# Designing a nanobody against a MarR regulator

The target is the regulatory protein MarR from an unclassified Bacillota bacterium, possibly just one domain of it. MarR-family proteins typically control transcription by binding DNA.

Target sequence: MERPKHLGARVRVLAQNIKQAFDRKLTALGLTTQQSFVLRYLYEHSEEKVYPKDIEKRFDLTHPTVSGLIQRLEAKDFVVCEPDDDDHRCKRIRMTQKAETCQQEIFRHILSTERILTAGMSPEEVETFLRLLSLANDNLCAELQKEELEQ

The site is mostly helical. It includes the target's R40, Y43 and E44, the loop residues S46 and E47, and a stretch from Q97 to R115 that mixes polar and hydrophobic side chains.

The binder is a 126-residue nanobody with three binding loops, CDR1 to CDR3. Numbering is sequential along each chain, with no antibody scheme.

Starting nanobody: QVQLVESGGGSVQAGGSLRLSCAASGNTKSIFLYGWFRQAPGKEREGVAALFPKTRNPYYADSVKGRFTVSLDNAKNTVYLQMNSLKPEDTALYYCAALGEVKGSGSNGYYLILYWGQGTQVTVSA

A model of the two together, with the target as the first chain:
């Protein structure tokens, strides 16, 4: 008599624990998850002028929510709000060196987490684990796409 | 998908120099941070240097500051680690790494994806 394997629940628990560890690291760096996404957006658009309205659109947030978010980031020295060269009524937003240093710490955390997750696994076992995770995810995504197309 | 290929490792006497290269290919626009790491025999892998490709801001471990320089050639998508004044304690397997961002399915969420090169050996003899 074979016991049922409950892969879905086990994957969900692991994902929740990984998320919890990451959120604790962000908190230790003085960041919420939403703040970290905004900083990543500012980095990706560092060659462009970024205004609060761009953040409203990107994250589907209200003007008061974005205004408060930017104010908190500025107070913590993660962003600088400057008058626009072309329009003094608009404040452009850019990321500070302090925020870049936090991204480096996040990188180190991701490395540490990967080392912890794979402790006691051989290189071959890690490769097999990654392949099987990808296969399981692809199987489910394919089924979800079928359901959308048949509706 | 990003591939990283290191080269430039080898043997050198103390006080010498080596230049490591890391050629990145694939979806390199998703990369927001490159890193150099090393692992000496019997030790854990440690960070050596990092570089933000868009701002070109470099970061170094205290043990290599003033001796090592990280840089990026955008035209070649290649990250370099110039290692000067090498010491026997710099002997290690050196890895290039990249941290990228990919969108999560069906949400505004993003995943952070870590890519590794195969490593290149640096041996510094007394």
């Amino acid at each position: 008599m074979e016991r049922p394997k409950h892969l879905g629940a086990r994957v969900r628990v692991l994902a929740q624990n990984i998320k919890q560890a990451f959120d604790r690291k962000l908190t230790a760096l003085g960041l919420t998850t939403q703040q970290s996404f905004v900083l990543r957006y500012l980095y990706e658009h560092s060659e462009e002028k970024v205004y609060p309205k761009d953040i409203e659109k990107r994250f589907d947030l209200t003007h008061p929510t974005v205004s408060g978010l930017i104010q908190r980031l500025e107070a913590k020295d993660f962003v600088v709000c400057e008058p626009d060269d072309d329009d003094h009524r608009c404040k452009r937003i850019r990321m500070t060196q302090k925020a870049e240093t936090c991204q480096q710490e996040i990188f180190r955390h991701i490395l540490s987490t990967e080392r912890i997750l794979t402790a006691g696994m051989s290189p071959e076992e890690v490769e097999t684990f990654l392949r099987l995770l990808s296969l399981a995810n692809d199987n489910l995504c394919a089924e979800l796409q079928k359901e959308e197309l048949e509706q | 998908q990003v591939q990283l290929v290191e080269s430039g490792g080898g043997s050198v006497q103390a006080g010498g120099s080596l230049r490591l290269s890391c050629a990145a290919s694939g979806n390199t626009k998703s990369i927001f941070l490159y890193g150099w790491f090393r692992q000496a025999p019997g030790k854990e892998r440690e960070g050596v240097a990092a570089l933000f490709p868009k701002t070109r801001n470099p970061y170094y471990a205290d043990s290599v500051k003033g001796r090592f320089t990280v840089s990026l050639d955008n035209a070649k998508n290649t990250v370099y680690l110039q290692m000067n004044s090498l010491k026997p304690e710099d002997t290690a397997l050196y890895y290039c790494a990249a941290l990228g961002e990919v969108k999560g399915s069906g949400s505004n969420g993003y995943y952070l994806i870590l890519y590794w090169g195969q490593g290149t050996q640096v041996t510094v003899s007394a």

Every structure and binding effect here comes from computation, not measurement. Mutations are always in the nanobody, and each variant is built on and compared with the template, the best design so far.

## 1. F32Q, L33V and S105P

Q: What comes of F32Q and L33V in CDR1, with S105P in CDR3?

A: Computed binding goes down. Neither the starting nanobody nor this variant docks reliably, so contacts cannot explain why. The start remains the template.

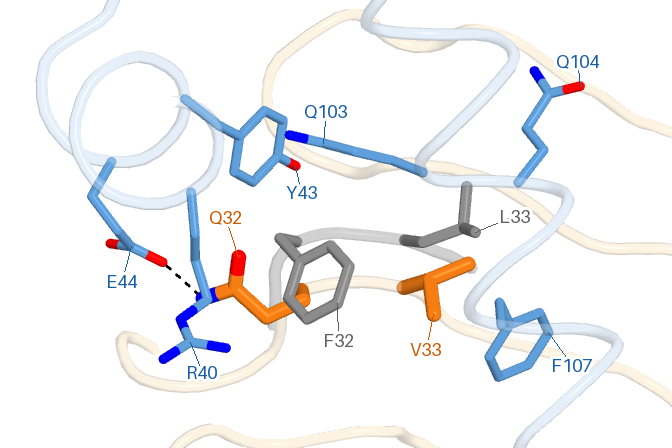
F32Q and L33V near target R40, Y43, E44 and F107, with old side chains gray, new ones orange and target residues blue. In every panel, a dashed line is a polar contact in that particular model; some don't hold up in repeat predictions, and the text doesn't count them.

## 2. F32Q

Q: How does F32Q fare alone?

A: It is predicted to weaken binding. A polar amide replaces an aromatic ring, perhaps costing hydrophobic surface, but the pose remains uncertain.

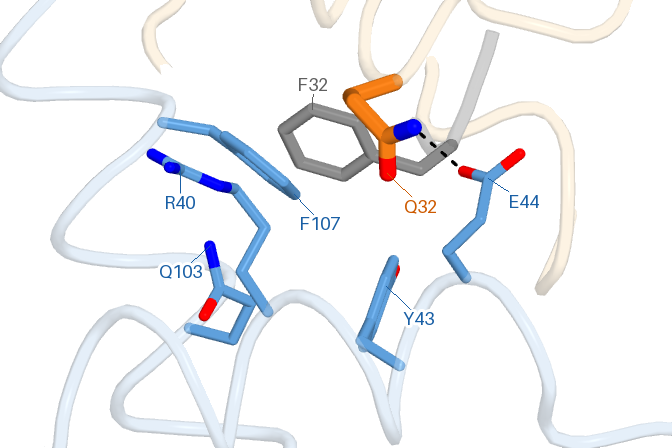
F32Q near target R40, Y43, E44 and F107.

## 3. P53F, K54F and E101Y

Q: What about three aromatics, P53F and K54F in CDR2 and E101Y in CDR3?

A: The variant is predicted to bind worse. It has no dependable pose, and the three effects cannot be separated.

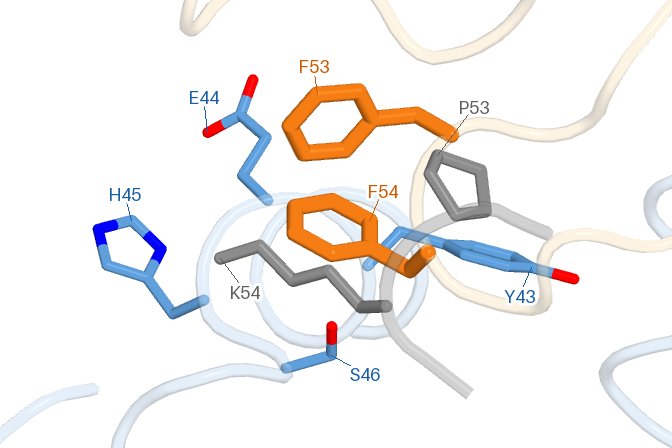
P53F and K54F near target Y43, E44, H45 and S46.

## 4. F32L

Q: What does F32L do in CDR1?

A: The modelled interaction gets weaker. Leucine keeps the position hydrophobic while removing the ring, but there are no trustworthy contacts to interpret.

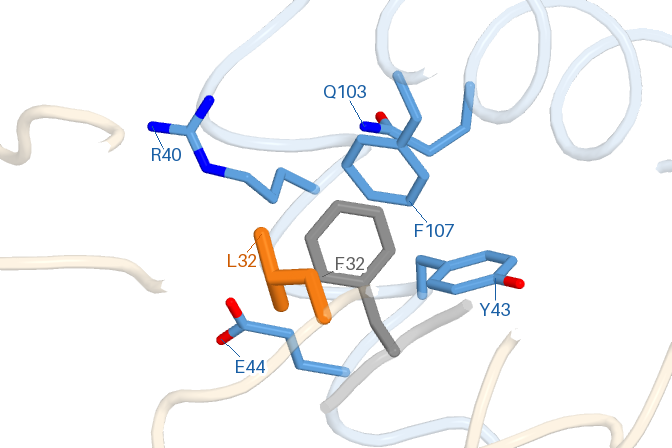
F32L near target R40, Y43, E44 and F107.

## 5. L112F

Q: How does L112F, which adds a ring to CDR3, affect binding?

A: Computed binding falls. With the placement still unresolved, the cause is unclear.

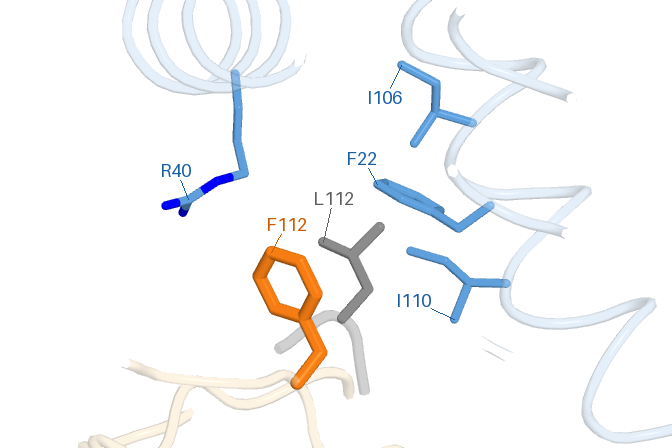
L112F near target F22, R40, I106 and I110.

## 6. A50G, K54D and Y110D

Q: What follows from A50G and K54D in CDR2, with Y110D in CDR3?

A: Together they are predicted to weaken binding. The nanobody becomes more negative and still lacks a convincing pose. The template is unchanged.

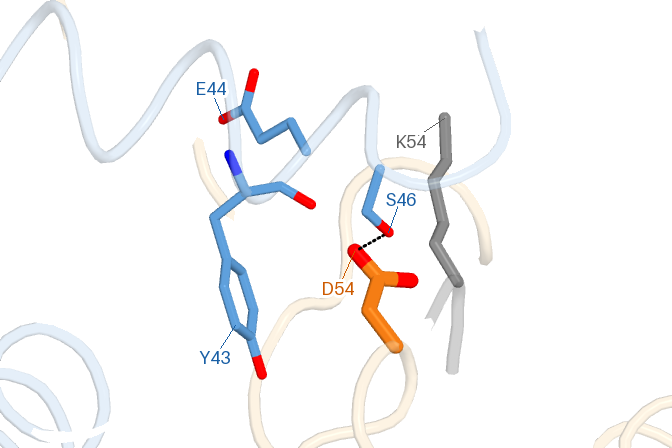
K54D near target Y43, E44 and S46.

## 7. N57D

Q: What happens when N57D turns a CDR2 amide into an acid?

A: The variant is predicted to bind better, and a reliable pose appears. D57 only grazes target Q104, too little to explain the gain. This variant becomes the template.

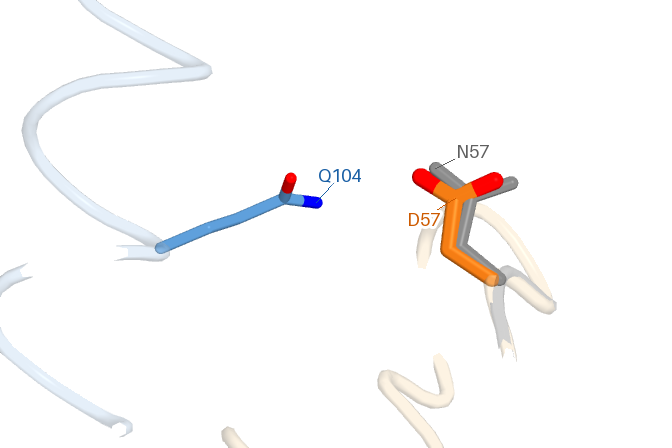
N57D beside target Q104, with the old binder overlaid on the new pose.

## 8. F32Q

Q: What does F32Q do alongside D57?

A: Computed binding drops. In the template, F32 rests against target R40, Y43, E44 and F107, whereas with glutamine the pose becomes uncertain. A polar amide probably substitutes poorly for a hydrophobic group beside two aromatic rings.

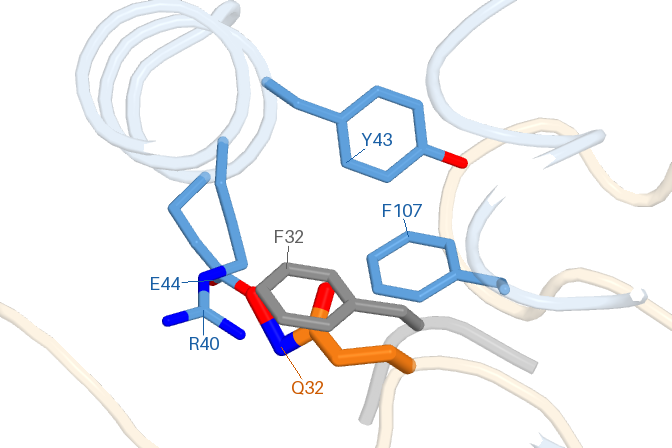
F32Q with target R40, Y43, E44 and F107.

## 9. E101T

Q: What is the effect of removing a CDR3 charge with E101T?

A: The modelled interaction gets much weaker. E101 forms salt bridges with target R40 and R58, despite lying near the like-charged target E44. Neutral threonine cannot form them, and no reliable pose remains. This template, which is kept, seems to depend on those bridges.

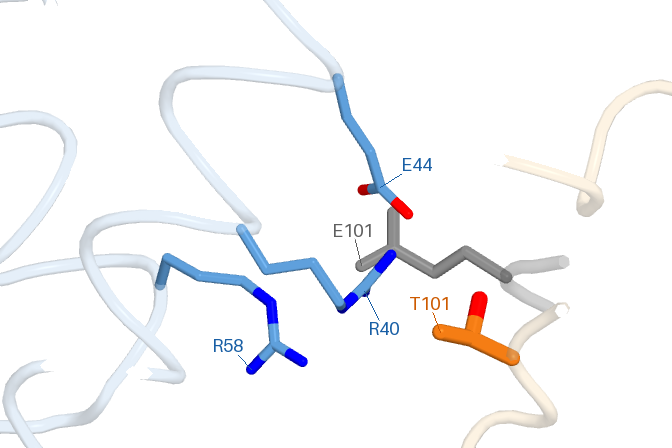
E101T with target R40, E44 and R58.

## 10. F32L, F52L and Y110E

Q: How do F32L in CDR1, F52L in CDR2 and Y110E in CDR3 act together?

A: They are predicted to strengthen binding. The pose shifts. L32 keeps the packing on target Y43, E44 and F107, leaves target R40, and gains a backbone hydrogen bond to Y43. L52 retains target Q104 and F107 while exchanging R108 for Y43. Where Y110 lay against target R58, E110 forms a salt bridge with it, though close to the target's acidic E44.

Elsewhere, binder L33 gains packing on target Q104, and binder T55 trades its hydrogen bond to Q104 for packing on target Y43 and E100. Binder E101 loses its bridge to R58. The smaller leucines may fit better around the target's rings, but no single mutation can be credited. All three enter the template.

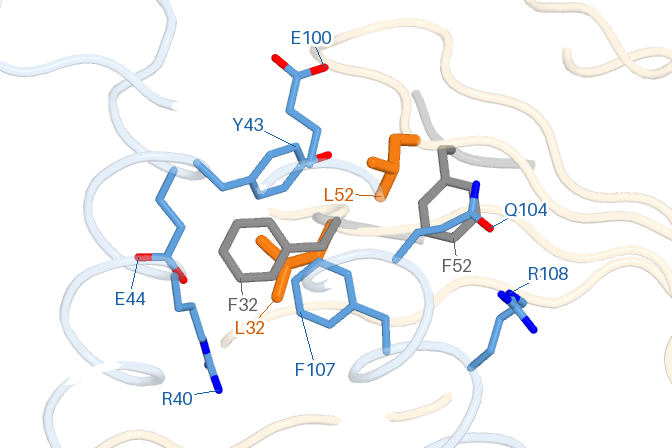
F32L and F52L with target Y43, E44, Q104, F107 and R108.

## 11. P58Q

Q: What does P58Q change in CDR2?

A: It is predicted to weaken binding. Binder P58 just brushes target Q104, and glutamine finds no lasting partner. The pose moves, costing the packing of binder L33 on Q104 and binder T55 on target E100, plus a hydrogen bond from binder D57 to target Q97. Proline's rigid backbone may hold the loop in shape, so it stays.

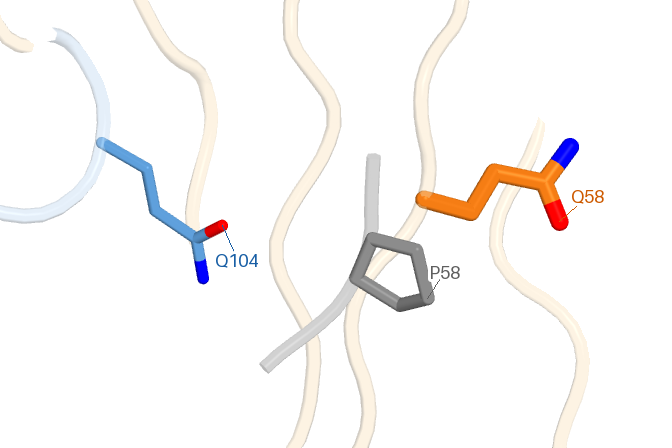
P58Q beside target Q104.

## 12. L114S

Q: How does a small polar residue fare in CDR3, with L114S?

A: Computed binding goes up. Binder L114 lies against target L111 and E114, while serine keeps only E114. Binder L33 also loses touch with L111. These losses do not explain the gain, but S114 joins the template.

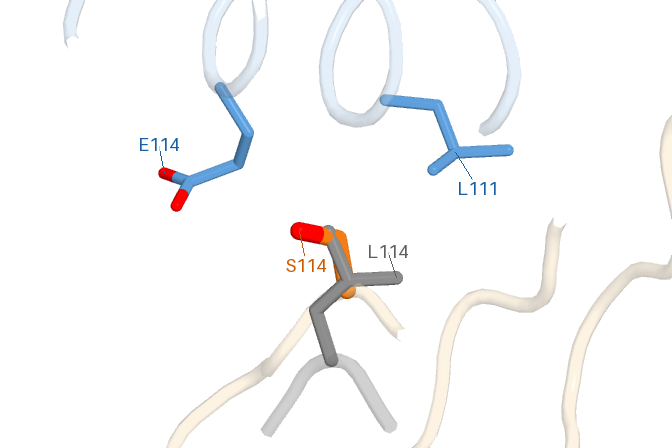
L114S with target L111 and E114.

## 13. S105D

Q: What happens when S105D adds an acid to CDR3?

A: The variant is predicted to bind far worse and is dropped. S105 has no persistent target contact, yet with aspartate the docking becomes unreliable. An effect on loop shape or charge is possible, but the contacts offer no answer.

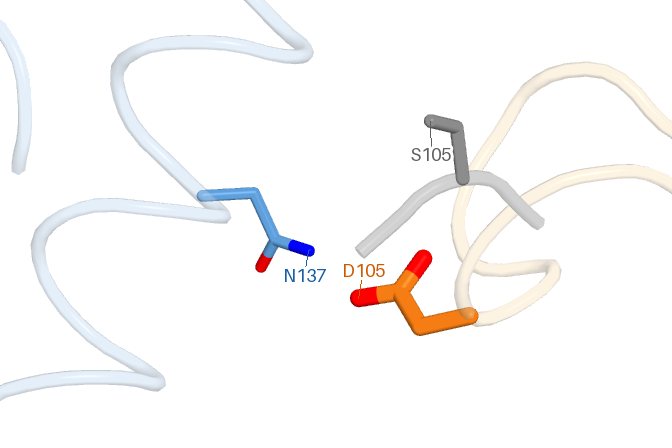
S105D near target N137, with the variant overlaid on the template's pose.

## 14. L32Q, L52F and E110Y

Q: What results from L32Q in CDR1, L52F in CDR2 and E110Y in CDR3?

A: Computed binding falls sharply. The nanobody adopts a different pose. Q32 hydrogen-bonds to target R40 and still touches E44, but gives up leucine's contacts with target Y43 and F107. F52 keeps those two rings but loses target E100 and Q104, which L52 reaches in the template.

E110 has no stable partner in this template, while Y110 packs against target F37 and R40 and makes a backbone hydrogen bond to R40. The new contacts apparently do not compensate for the lost packing, though the blame cannot be divided. The template stands.

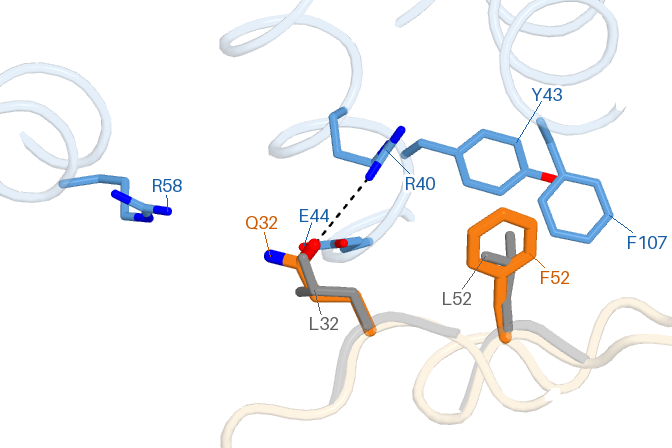
L32Q and L52F with target R40, Y43, E44 and F107, the old binder overlaid on the new pose.

## 15. L32K

Q: What does a positive charge do in CDR1, with L32K?

A: It is predicted to weaken binding greatly. L32 sits against target Y43, E44 and F107, with a backbone hydrogen bond to Y43, and lysine leaves no credible pose. Although E44 offers an opposite charge, burying lysine beside the rings probably costs too much. Leucine stays.

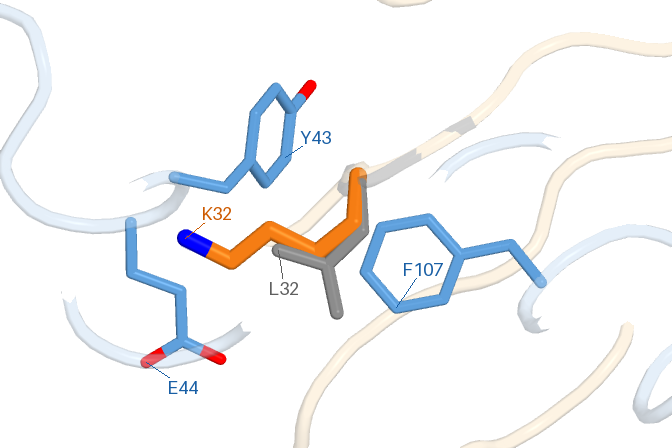
L32K near target Y43, E44 and F107, with the variant overlaid on the template's pose.

## 16. D57N, E101T and S114L

Q: What comes of combining D57N in CDR2 with E101T and S114L in CDR3?

A: The modelled interaction gets stronger. N57 keeps aspartate's side-chain and backbone hydrogen bonds to target Q104 and loses the one to Q97. It also packs against target E100, where D57 faced a like charge. Binder T101 only skims target R40, giving up glutamate's salt bridge but also its unfavorable closeness to target E44.

Binder L114 regains target L111 and keeps target E114. Binder L33 moves from target R108 to L111, and binder R45 no longer sits close to the like-charged target R115.

Less repulsion and restored packing may outweigh the lost bridge, but none of the mutations is isolated here. Each runs against an earlier single-mutation result, so context evidently matters. All three are carried forward.

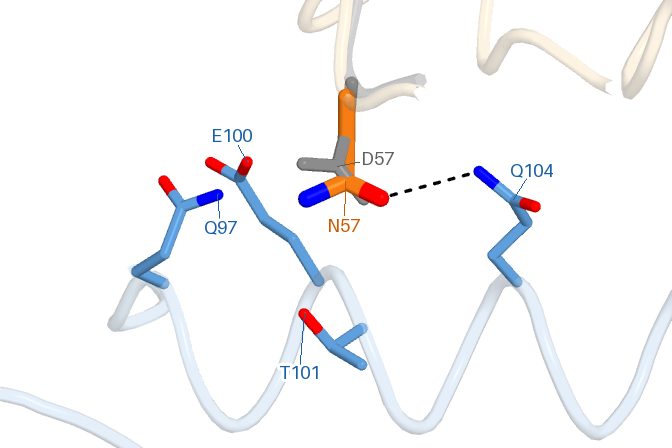
D57N with target Q97, E100, T101 and Q104.

## 17. L52Y

Q: How does L52Y fare in CDR2?

A: The variant is predicted to bind much worse. L52 nestles among target Y43, E100, Q104 and F107, and tyrosine leaves the pose undetermined. Its larger, rigid ring probably crowds this space, consistent with the variants containing F52. Leucine is retained.

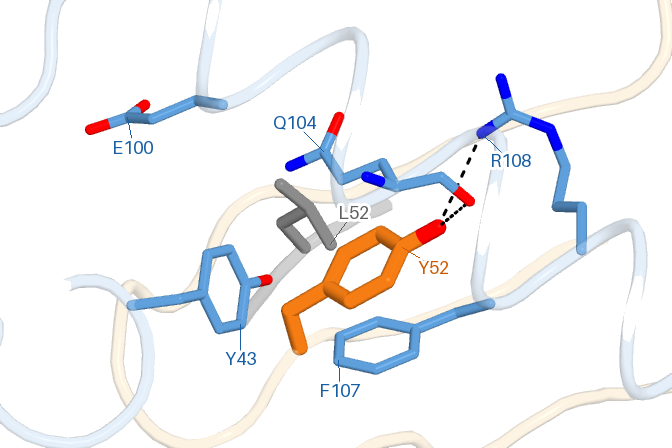
L52Y with target Y43, E100, Q104, F107 and R108.

## 18. L32A, L99T and L114V

Q: What happens when three leucines shrink, through L32A in CDR1 and L99T and L114V in CDR3?

A: Computed binding goes down steeply. A32 keeps the backbone hydrogen bond to target Y43 and the contact with F107, but stops packing on Y43 and E44. L99 covers target F107, I110 and L111, whereas T99 reaches only L111. V114 preserves both of leucine's partners, target L111 and E114.

Binder L33, R45 and A97 gain packing on target R108, R115 and L111 respectively, while binder N57 loses target E100. Thinner hydrophobic coverage at 32 and 99 is a plausible cause, though neither mutation is tested alone. The template is kept.

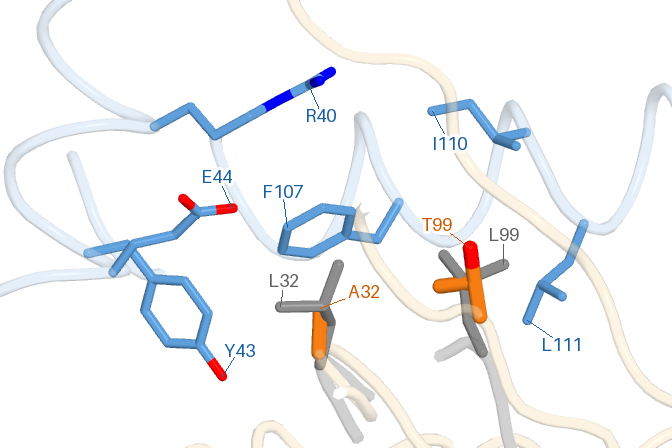
L32A and L99T with target Y43, E44, F107, I110 and L111.

## The best design and what the target favors

Variant 16 is the best overall. It differs from the start by F32L, F52L, E101T and Y110E, has a confidently modelled interface and is predicted to bind far better.

Final nanobody: QVQLVESGGGSVQAGGSLRLSCAASGNTKSILLYGWFRQAPGKEREGVAALLPKTRNPYYADSVKGRFTVSLDNAKNTVYLQMNSLKPEDTALYYCAALGTVKGSGSNGEYLILYWGQGTQVTVSA

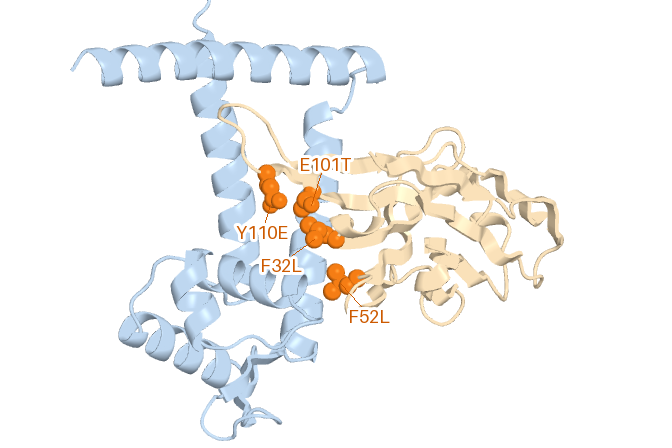
The final complex, with the target pale blue, the binder pale orange and side chains that differ from the start as orange spheres.

The predictions favor medium-sized hydrophobic side chains over target Y43, F107, I110 and L111. Binder L32 and L52 meet both aromatic rings, while L33 and L99 span F107 and L111. Binder L112 and L114 extend this surface, as do the framework residues F37 and W116. Position 114 looks more tolerant, since serine also does well there in one template.

At the polar edge, the favored design uses neutral N57 to hydrogen-bond with target Q104 beside acidic E100, and keeps proline at binder position 58. Near target R40 and E44, an acid at binder position 101 brings both attraction and repulsion, so its value depends on the rest of the design.

The predictions argue against glutamine or lysine at binder position 32, tyrosine at 52, aspartate at 105, and shrinking the leucines at 32, 99 and 114 together.